Researcher: The target is a YaaA family protein from Campylobacterota, possibly a single domain of it: MKILLAPSETKISGGEAPFRLDTLFFPELLPYRTKLLHSYTNILQKGDMQVLSKMFGLKKEADIRSHIRDIVHEPAMKAIERYTGVAFDHLSYTALDTKAQKYIDEHVILNSNLFGYLRADDLIPEYRLKQGEPVGEIRVEKFYHEHGAAEMEKYLSNEEILDLRAGFYDKFYKPAKPYTTLKFIKEGKVVSHWAKAYRGIVLKEIAKRGVESIDDFMKLPIQGLAIQEIQTKKNKTEIIYSIEA

The starting design is a 64-residue minibinder: MHFNDDDDNYTDEEIENIAKYFLRNPKEFIKFIKIFKGSKDEDDRELLMRVIEAVIEELRRRRR

The two are predicted to dock like this:
């Protein structure tokens, strides 16, 4: 089973490892990652504050300048540890035992706007690229779809897929094979503002149990959640969780 | 549709509907504030601010 997960806009700083672009999974993406990273680095070196403001999605000059860094030579850490926000707070990767961390490292595929598809344990530097913004003339979602979506489909050909991503990341890769998504309701109404928290909670419980299939996932008791309904349309199965007190 | 689950592109109407829900469910609003205020992610903090502003505006409308 593989689990697809979205990134965050804000990343933590730091890391202990050297960054090596050619170590990121899918070696077939190396020439495309190289092209994109070269364009990104050139924009940083030019230092046009208006261009950087838009690309970073930042307005304060001090904030923009803090991201003008030589990221190729900066320290790296696991991608799953780099991201922040409500989903990653509830997952609490660093607080998990070694078995659960290994499960996440091997089963979770993250989507970086700059680097494309990543294993959770791929070592990446801190970077800034606003979701939906191009790098120069390169629209990153279209770029990675064009050069990587077929390889992603092949990689997942013998895997069951649980997609926990935001809908934007369909632009990078949308499974053509059968896949499963989640929806959360409370008192009969969709509560999309809670989705990040519950995706983190669900992923944590999956990792703690080492779940190997969607069938086993559906049998997994998760505190405060019950399956209300399962809907299938074409190749997409949506599990609707009811949030209980 | 998935696009509002994690991409933080809520319409003003969606934010208004969340605000009305929280006015009917104040314990849920307090929980939402606690969770989202603790986030280091700027998109989470922006959503929190938009929701708080919408709750305040809905309260002002109801005072008439």
């Amino acid at each position: 089973m593989k689990i697809l997960l979205a990134p965050s806009e804000t990343k933590i700083s730091g890391g202990e490892a050297p960054f090596r672009l050619d170590t990121l999974f899918f070696p077939e993406l190396l020439p495309y990652r190289t092209k994109l990273l070269h364009s990104y680095t050139n924009i940083l070196q030019k230092g046009d504050m208006q261009v950087l403001s838009k690309m970073f999605g930042l307005k304060k000059e001090a904030d923009i300048r803090s991201h003008i860094r030589d990221i190729v030579h900066e320290p790296a850490m696991k991608a799953i540890e780099r991201y922040t926000g409500v989903a990653f707070d509830h997952l609490s990767y660093t607080a998990l035992d070694t078995k659960a961390q290994k499960y996440i490292d091997e089963h979770v595929i993250l989507n970086s706007n700059l680097f494309g598809y990543l294993r959770a344990d791929d070592l990446i530097p801190e970077y800034r690229l606003k979701q939906g913004e191009p790098v120069g003339e390169i629209r990153v979602e279209k770029f990675y779809h064009e050069h990587g979506a077929a390889e992603m489909e092949k990689y997942l050909s013998n895997e069951e897929i649980l997609d926990l991503r935001a809908g934007f990341y369909d632009k990078f890769y949308k499974p053509a094979k059968p896949y499963t998504t989640l929806k959360f309701i409370k008192e009969g109404k969709v509560v999309s503002h809670w989705a990040k928290a519950y995706r983190g909670i669900v992923l944590k419980e999956i990792a703690k149990r080492g779940v190997e299939s969607i069938d086993d996932f559906m049998k997994l008791p998760i505190q405060g959640l019950a399956i209300q309904e399962i809907q299938t349309k074409k190749n997409k199965t949506e599990i609707i969780y009811s949030i209980e007190a | 549709m998935h696009f509002n689950d994690d991409d933080d592109n809520y319409t003003d109407e969606e934010i208004e509907n969340i605000a009305k829900y929280f006015l009917r469910n104040p314990k849920e609003f307090i929980k939402f504030i606690k969770i989202f205020k603790g986030s280091k992610d700027e998109d989470d903090r922006e959503l929190l601010m938009r929701v708080i502003e919408a709750v305040i505006e809905e309260l002002r409308r109801r005072r008439r």

How does it sit?

Modeller: Nothing here is measured; structures and binding outcomes alike come from prediction. The binder's first two helices set Ile18, Tyr21, Phe22, Phe32, Ile35 and Phe36 against a patch formed by the target's His193, Trp194, Val86 and His90. Its acidic run from Asp41 to Asp44 meets target loops around Glu9, Thr84 and Arg128, while Asp8, near its N-terminus, pairs with target Lys196.

Researcher: What happens with D5Q, I18G and D44V?

Modeller: That mutant ranks far worse, with no reliable pose. Asp5 only grazes the target, but Gly18 has no side chain to rest on target His193, and Val44 cannot reproduce aspartate's hydrogen bond to the target's Val86 backbone or its salt bridge to Lys196. Either loss could matter.

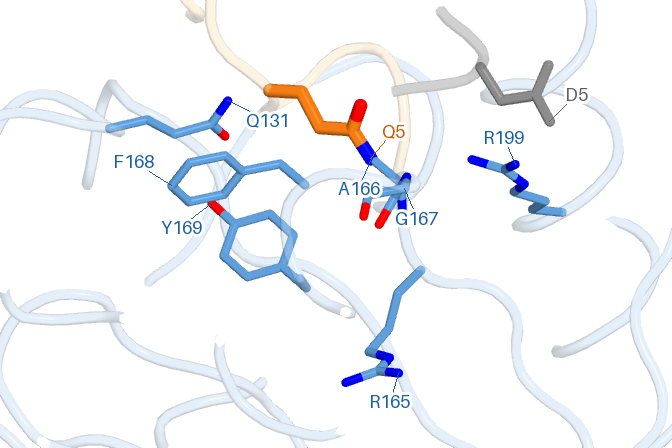
D5Q overlaid on the parent's pose near target Arg199, with the old side chain gray, the new one orange and target residues blue. Here and below, any dashes link polar atoms that lie close in one sampled model; the text counts only contacts that most of the models share.

Researcher: And D5T, D7Y and E28Q?

Modeller: These are computed to be strongly unfavorable, and the binder sits differently. Tyr7 brushes target Asn42 and Gln45, whereas Asp7 lies against Ala166, and Thr5 finds no lasting partner. Neutralizing binder Glu28 removes its salt bridge to target Lys186, and the hydrogen bond to Trp194 goes too, perhaps freeing the binder to move.

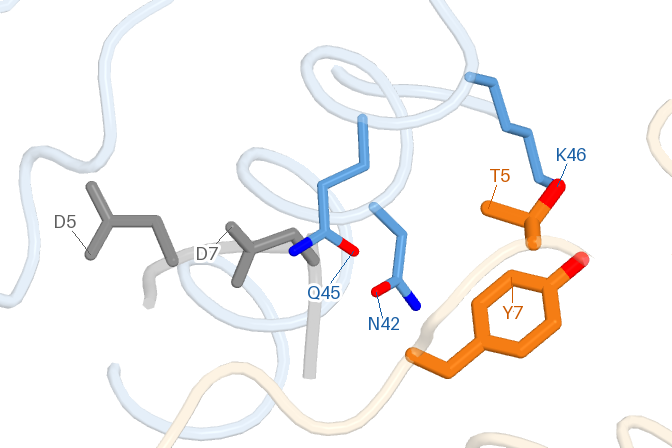
D7Y and D5T near target Asn42 and Gln45, with the parent overlaid on the new pose.

Researcher: How about F22D, F32Y and D41H?

Modeller: The mutant ranks much worse and cannot be placed with confidence. Both parent phenylalanines lie against target His193, and Phe32 also meets Trp194, so added polarity may suit them poorly. Histidine also displaces an aspartate that hydrogen-bonds to the backbone of target Glu9 and Thr10.

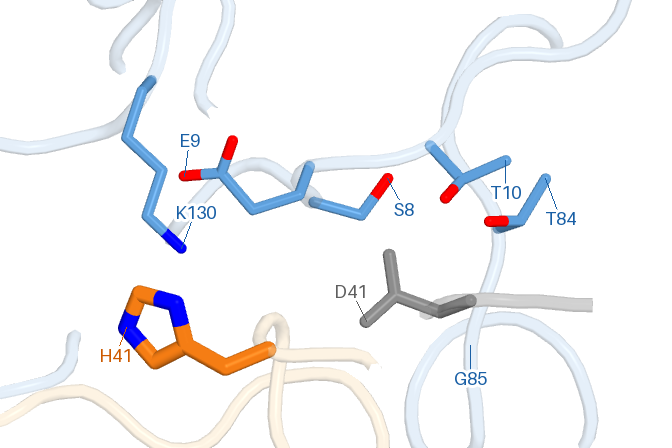
D41H overlaid on the parent's pose beside target Glu9, Thr10 and Thr84.

Researcher: What do E28S, K31I and E42R do?

Modeller: They are heavily unfavorable in the calculation, leaving the pose uncertain. The parent's Glu28 and Glu42 pair with target Lys186 and Arg128, and neither replacement can do that. Lys31, which leans on target Trp194, changes too, so the blame cannot be divided.

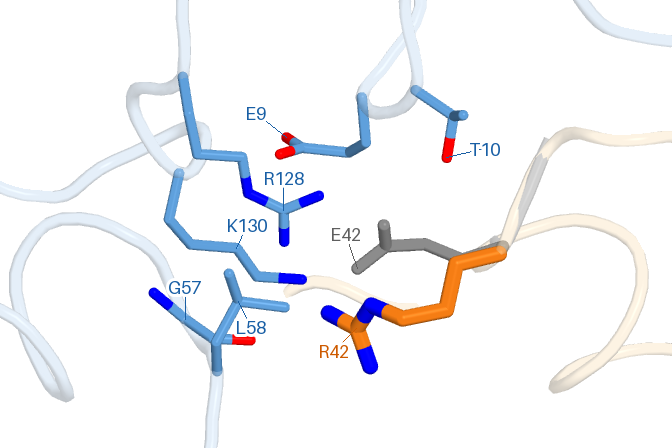
E42R overlaid on the parent's pose near target Thr10 and Arg128.

Researcher: What about F3H with S39A?

Modeller: It ranks far worse, with no dependable placement. Phe3 has no stable partner and Ser39 only skims target Gly85, Val86 and Asp89, so the contacts do not explain this.

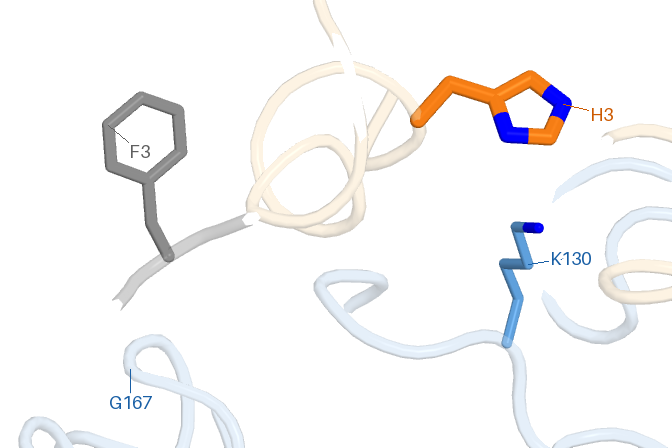
F3H overlaid on the parent's pose near target Lys130 and Gly167.

Researcher: Suppose the mutations are F3I, D7E and Y10D.

Modeller: That combination ranks worse. Position 3 stays unengaged, and Glu7 trades contact with target Ala166 for glancing ones with Ser192 and Arg199. Asp10 loses tyrosine's hydrogen bond to the target's Ser192 backbone, and binder Asp8 loses Lys196, suggesting that the N-terminal loop loosens.

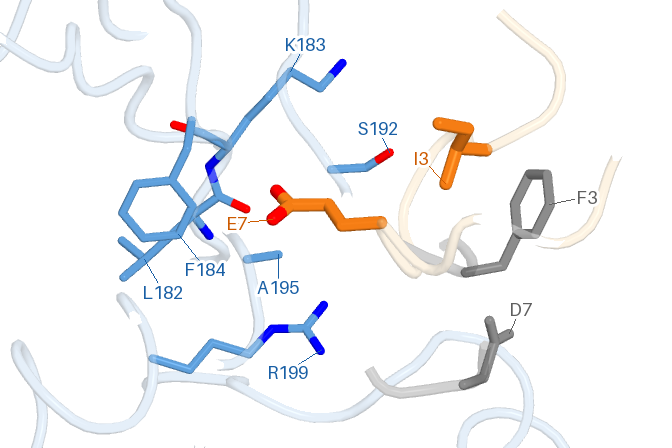
D7E and F3I near target Lys183, Ser192 and Arg199, with the parent overlaid on the new pose.

Researcher: How do D6E and Y21F fare?

Modeller: They are computed to be very unfavorable, and no trustworthy pose emerges. Asp6 scarcely reaches target Ala166, and phenylalanine keeps the ring that Tyr21 lays on His193. Both changes are conservative, and the contacts offer no clear cause.

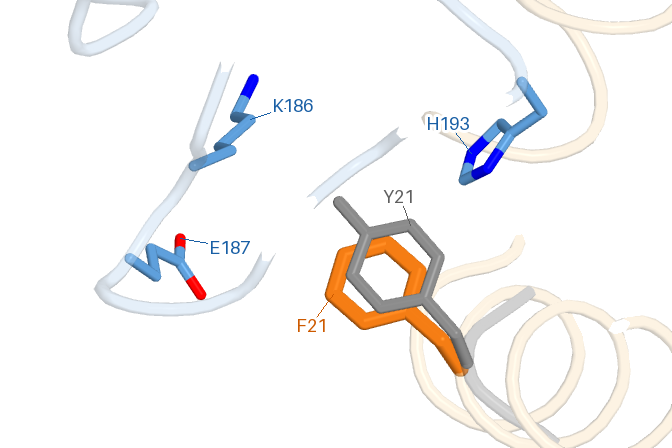
Y21F overlaid on the parent's pose near target Lys186 and His193.

Researcher: And H2R, F3H and D44T?

Modeller: This mutant ranks much worse, its position unresolved. His2 and Phe3 have no regular partners, whereas threonine gives up the charge that pairs Asp44 with target Lys196. That is a plausible cause, although F3H also appears in an earlier unfavorable mutant.

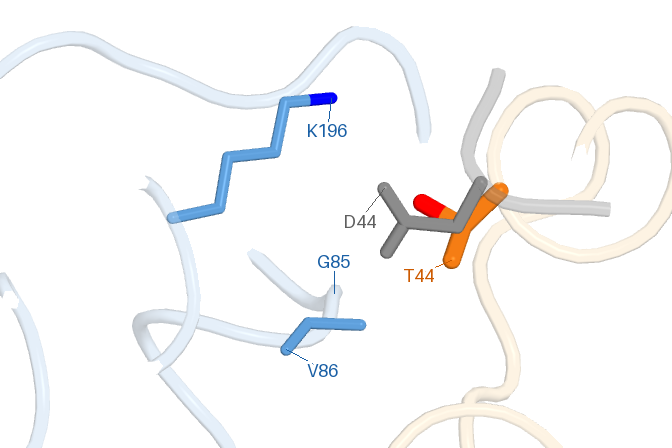
D44T beside target Gly85, Val86 and Lys196.

Researcher: What comes of Y21Q, D41T and D43E?

Modeller: The computed effect is unfavorable. Gln21 keeps only faint contact with target His193. Thr41 hydrogen-bonds to target Thr84 and Gly85 instead of the Glu9 and Thr10 backbone. Glu43 stays near the like-charged target Glu9 but loses aspartate's salt bridge to Lys130. Binder Phe22 gains contact with Trp194, apparently without compensating.

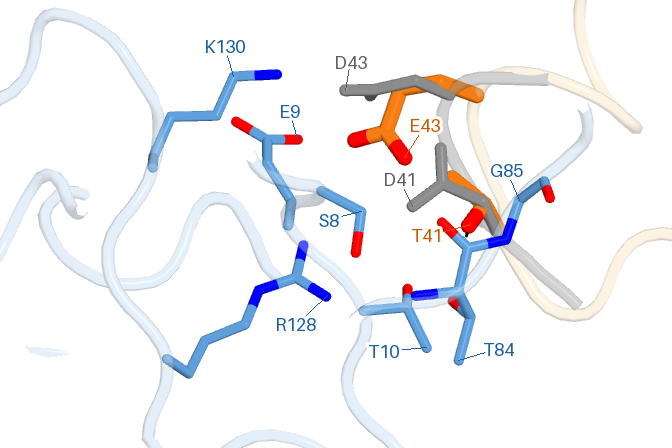
D41T and D43E among target Glu9, Thr10, Thr84 and Lys130.

Researcher: What about H2S, I30D and E42R?

Modeller: The mutant ranks far below the parent. Ser2 just grazes target Lys236, and position 30 stays off the interface. Arg42 keeps the backbone hydrogen bond to target Thr10 and reaches Leu58 and Asp63, but puts positive charge beside Arg128, glutamate's former partner. That repulsion may be costly, though Asp30 could also destabilize the binder's helix.

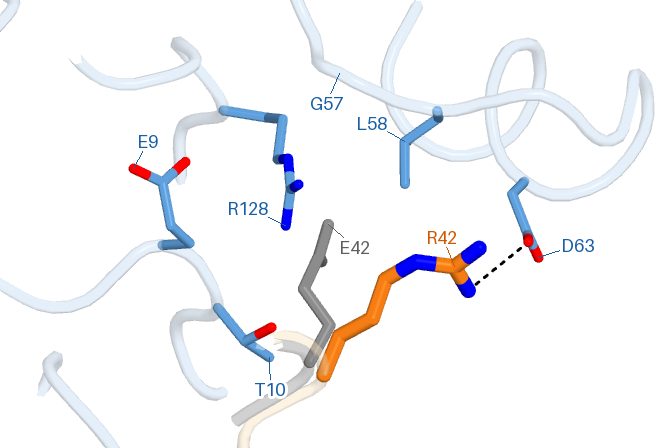
E42R among target Thr10, Leu58, Asp63 and Arg128.

Researcher: And D8E, Y10W and D41E?

Modeller: They are computed to be sharply unfavorable, with no convincing pose. In the parent, Asp8 pairs with target Lys196, Tyr10 bonds to the Ser192 backbone, and Asp41 to that of Glu9 and Thr10. Charges are preserved, but larger side chains may misplace these bonds.

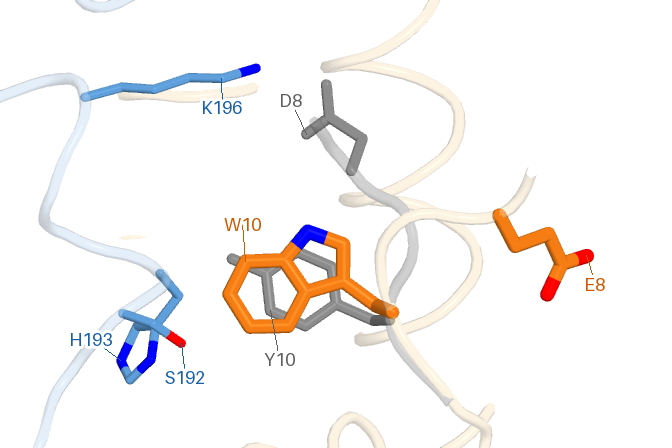
Y10W and D8E overlaid on the parent's pose near target Ser192, His193 and Lys196.

Researcher: How does F22A with D41R compare?

Modeller: It ranks far worse, and its placement is unreliable. Alanine removes a ring from target His193, while arginine cannot accept the backbone hydrogen bonds that suit Asp41. Either could be responsible.

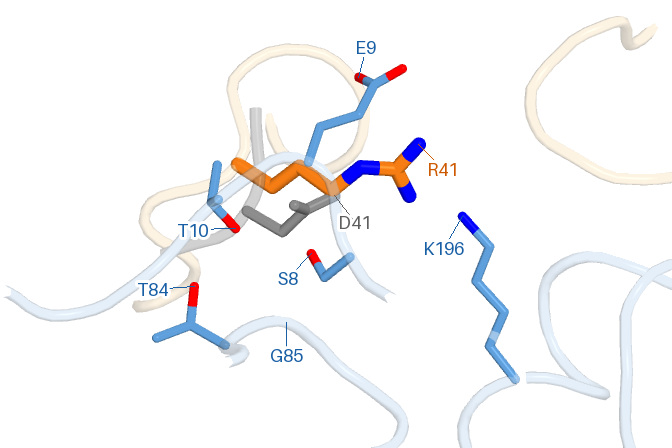
D41R beside target Glu9, Thr10 and Thr84.

Researcher: What happens with D43A and E46R?

Modeller: This pair ranks better and becomes the parent. Ala43 still touches target Glu9 but without the like charge, at the cost of the Lys130 salt bridge. Arg46 pairs with Glu9, where Glu46 has no steady partner, though it sits near the positive Lys130. Binder Asp6 also gains a hydrogen bond to target Gln131. Swapping repulsion for attraction at Glu9 probably helps, but neither mutation is isolated.

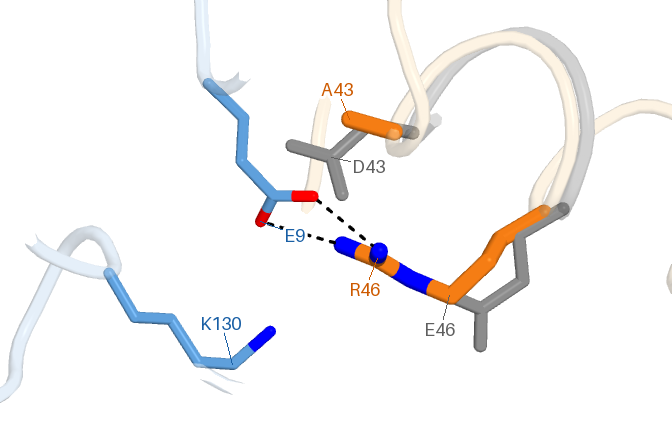
D43A and E46R beside target Glu9 and Lys130.

Researcher: On that parent, what do F3M and R24D do?

Modeller: The ranking is essentially unchanged, so neither is kept. Met3 loses the contact that Phe3 now makes with target Val190, and binder Asp6 loses Gln131. Asp24 relieves arginine's repulsion with target Lys189 but finds no partner. These effects may cancel, or all be minor.

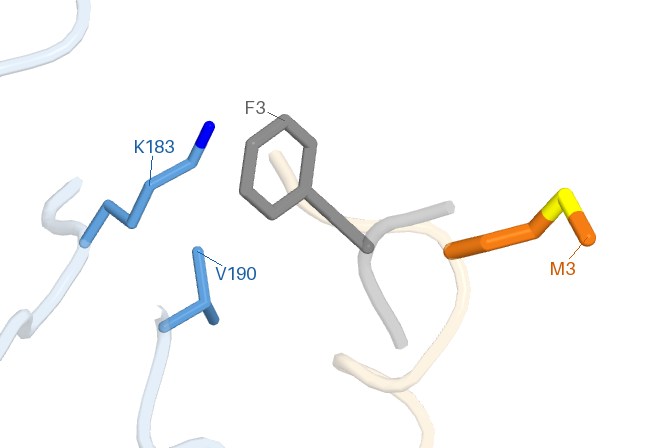
F3M near target Lys183 and Val190.

Researcher: And Y21D, I30A and E42S?

Modeller: They are computed to be favorable, and all three carry forward. Asp21 exchanges contact with target His193 for a salt bridge to Lys189. Ser42 gives up the Arg128 salt bridge but hydrogen-bonds to target Glu9, Thr10 and Arg128, without glutamate's charge beside Glu9. Ala30 stays out of contact. Binder Phe22 and Glu28 now lie against target Trp194, and Tyr10 against Ser192. Positions 21 and 42 are the likely contributors, though their shares are unknown.

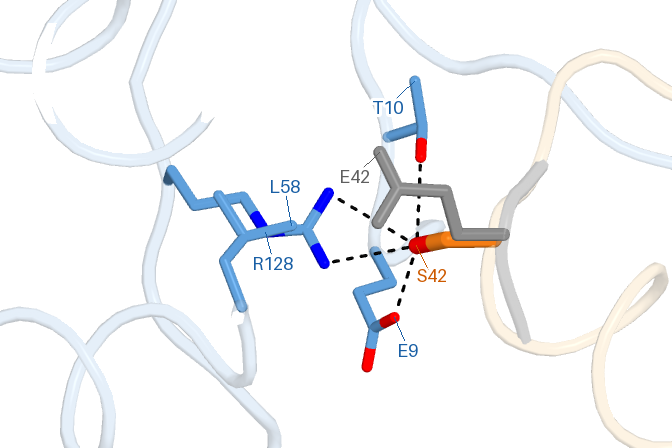
E42S among target Glu9, Thr10 and Arg128.

Researcher: What about F3L, D7K and K31S?

Modeller: The mutant ranks about level, so the parent stays. Leu3 loses a faint contact with target Lys183, Lys7 loses Asp7's contact with Lys196 and salt bridge to Arg199, and Ser31 hardly reaches Trp194. These contacts appear dispensable here.

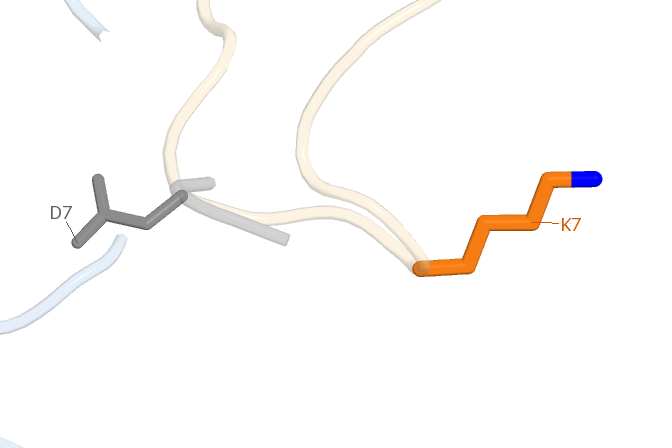
D7K, with the parent overlaid on the new pose and no target residue close enough to draw.

Researcher: Which design is best overall?

Modeller: The one carrying Y21D, I30A, E42S, D43A and E46R ranks far better than the start and has a confidently predicted interface: MHFNDDDDNYTDEEIENIAKDFLRNPKEFAKFIKIFKGSKDSADRRLLMRVIEAVIEELRRRRR

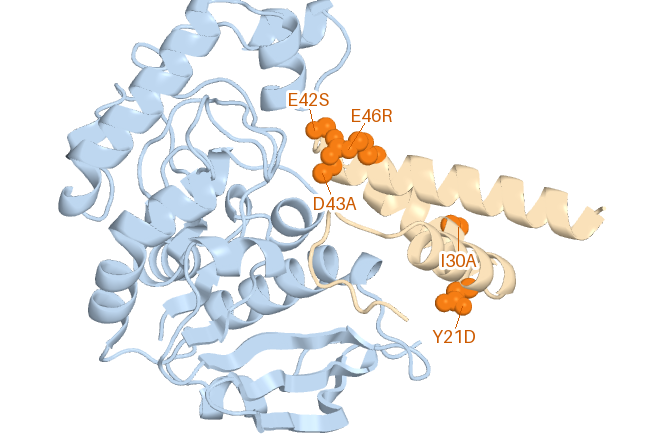
The final complex, with the target pale blue, the binder pale orange and the mutated side chains as orange spheres.

Researcher: So what does this target want from a binder?

Modeller: Every mutant combines changes, so single positions are judged by inference. The predictions favor keeping hydrophobic Ile18, Phe22, Phe32, Ile35 and Phe36 over the target's His193, Trp194 and Val86, with Tyr10 bonding to the backbone beside them. They favor acids at binder positions 8 and 44 for target Lys196, 21 for Lys189 and 28 for Lys186, plus a short aspartate at 41 for the Glu9 and Thr10 backbone.

Around target Glu9, they favor a small hydrogen-bonding residue at 42, a small neutral one at 43 and arginine at 46. They argue against acids crowding Glu9, arginine at 42 beside Arg128, and replacing binder Phe22, Asp41 or Asp44. Positions 7, 24 and 31 look more tolerant in the improved designs, though even mutations with little target contact can rank far worse.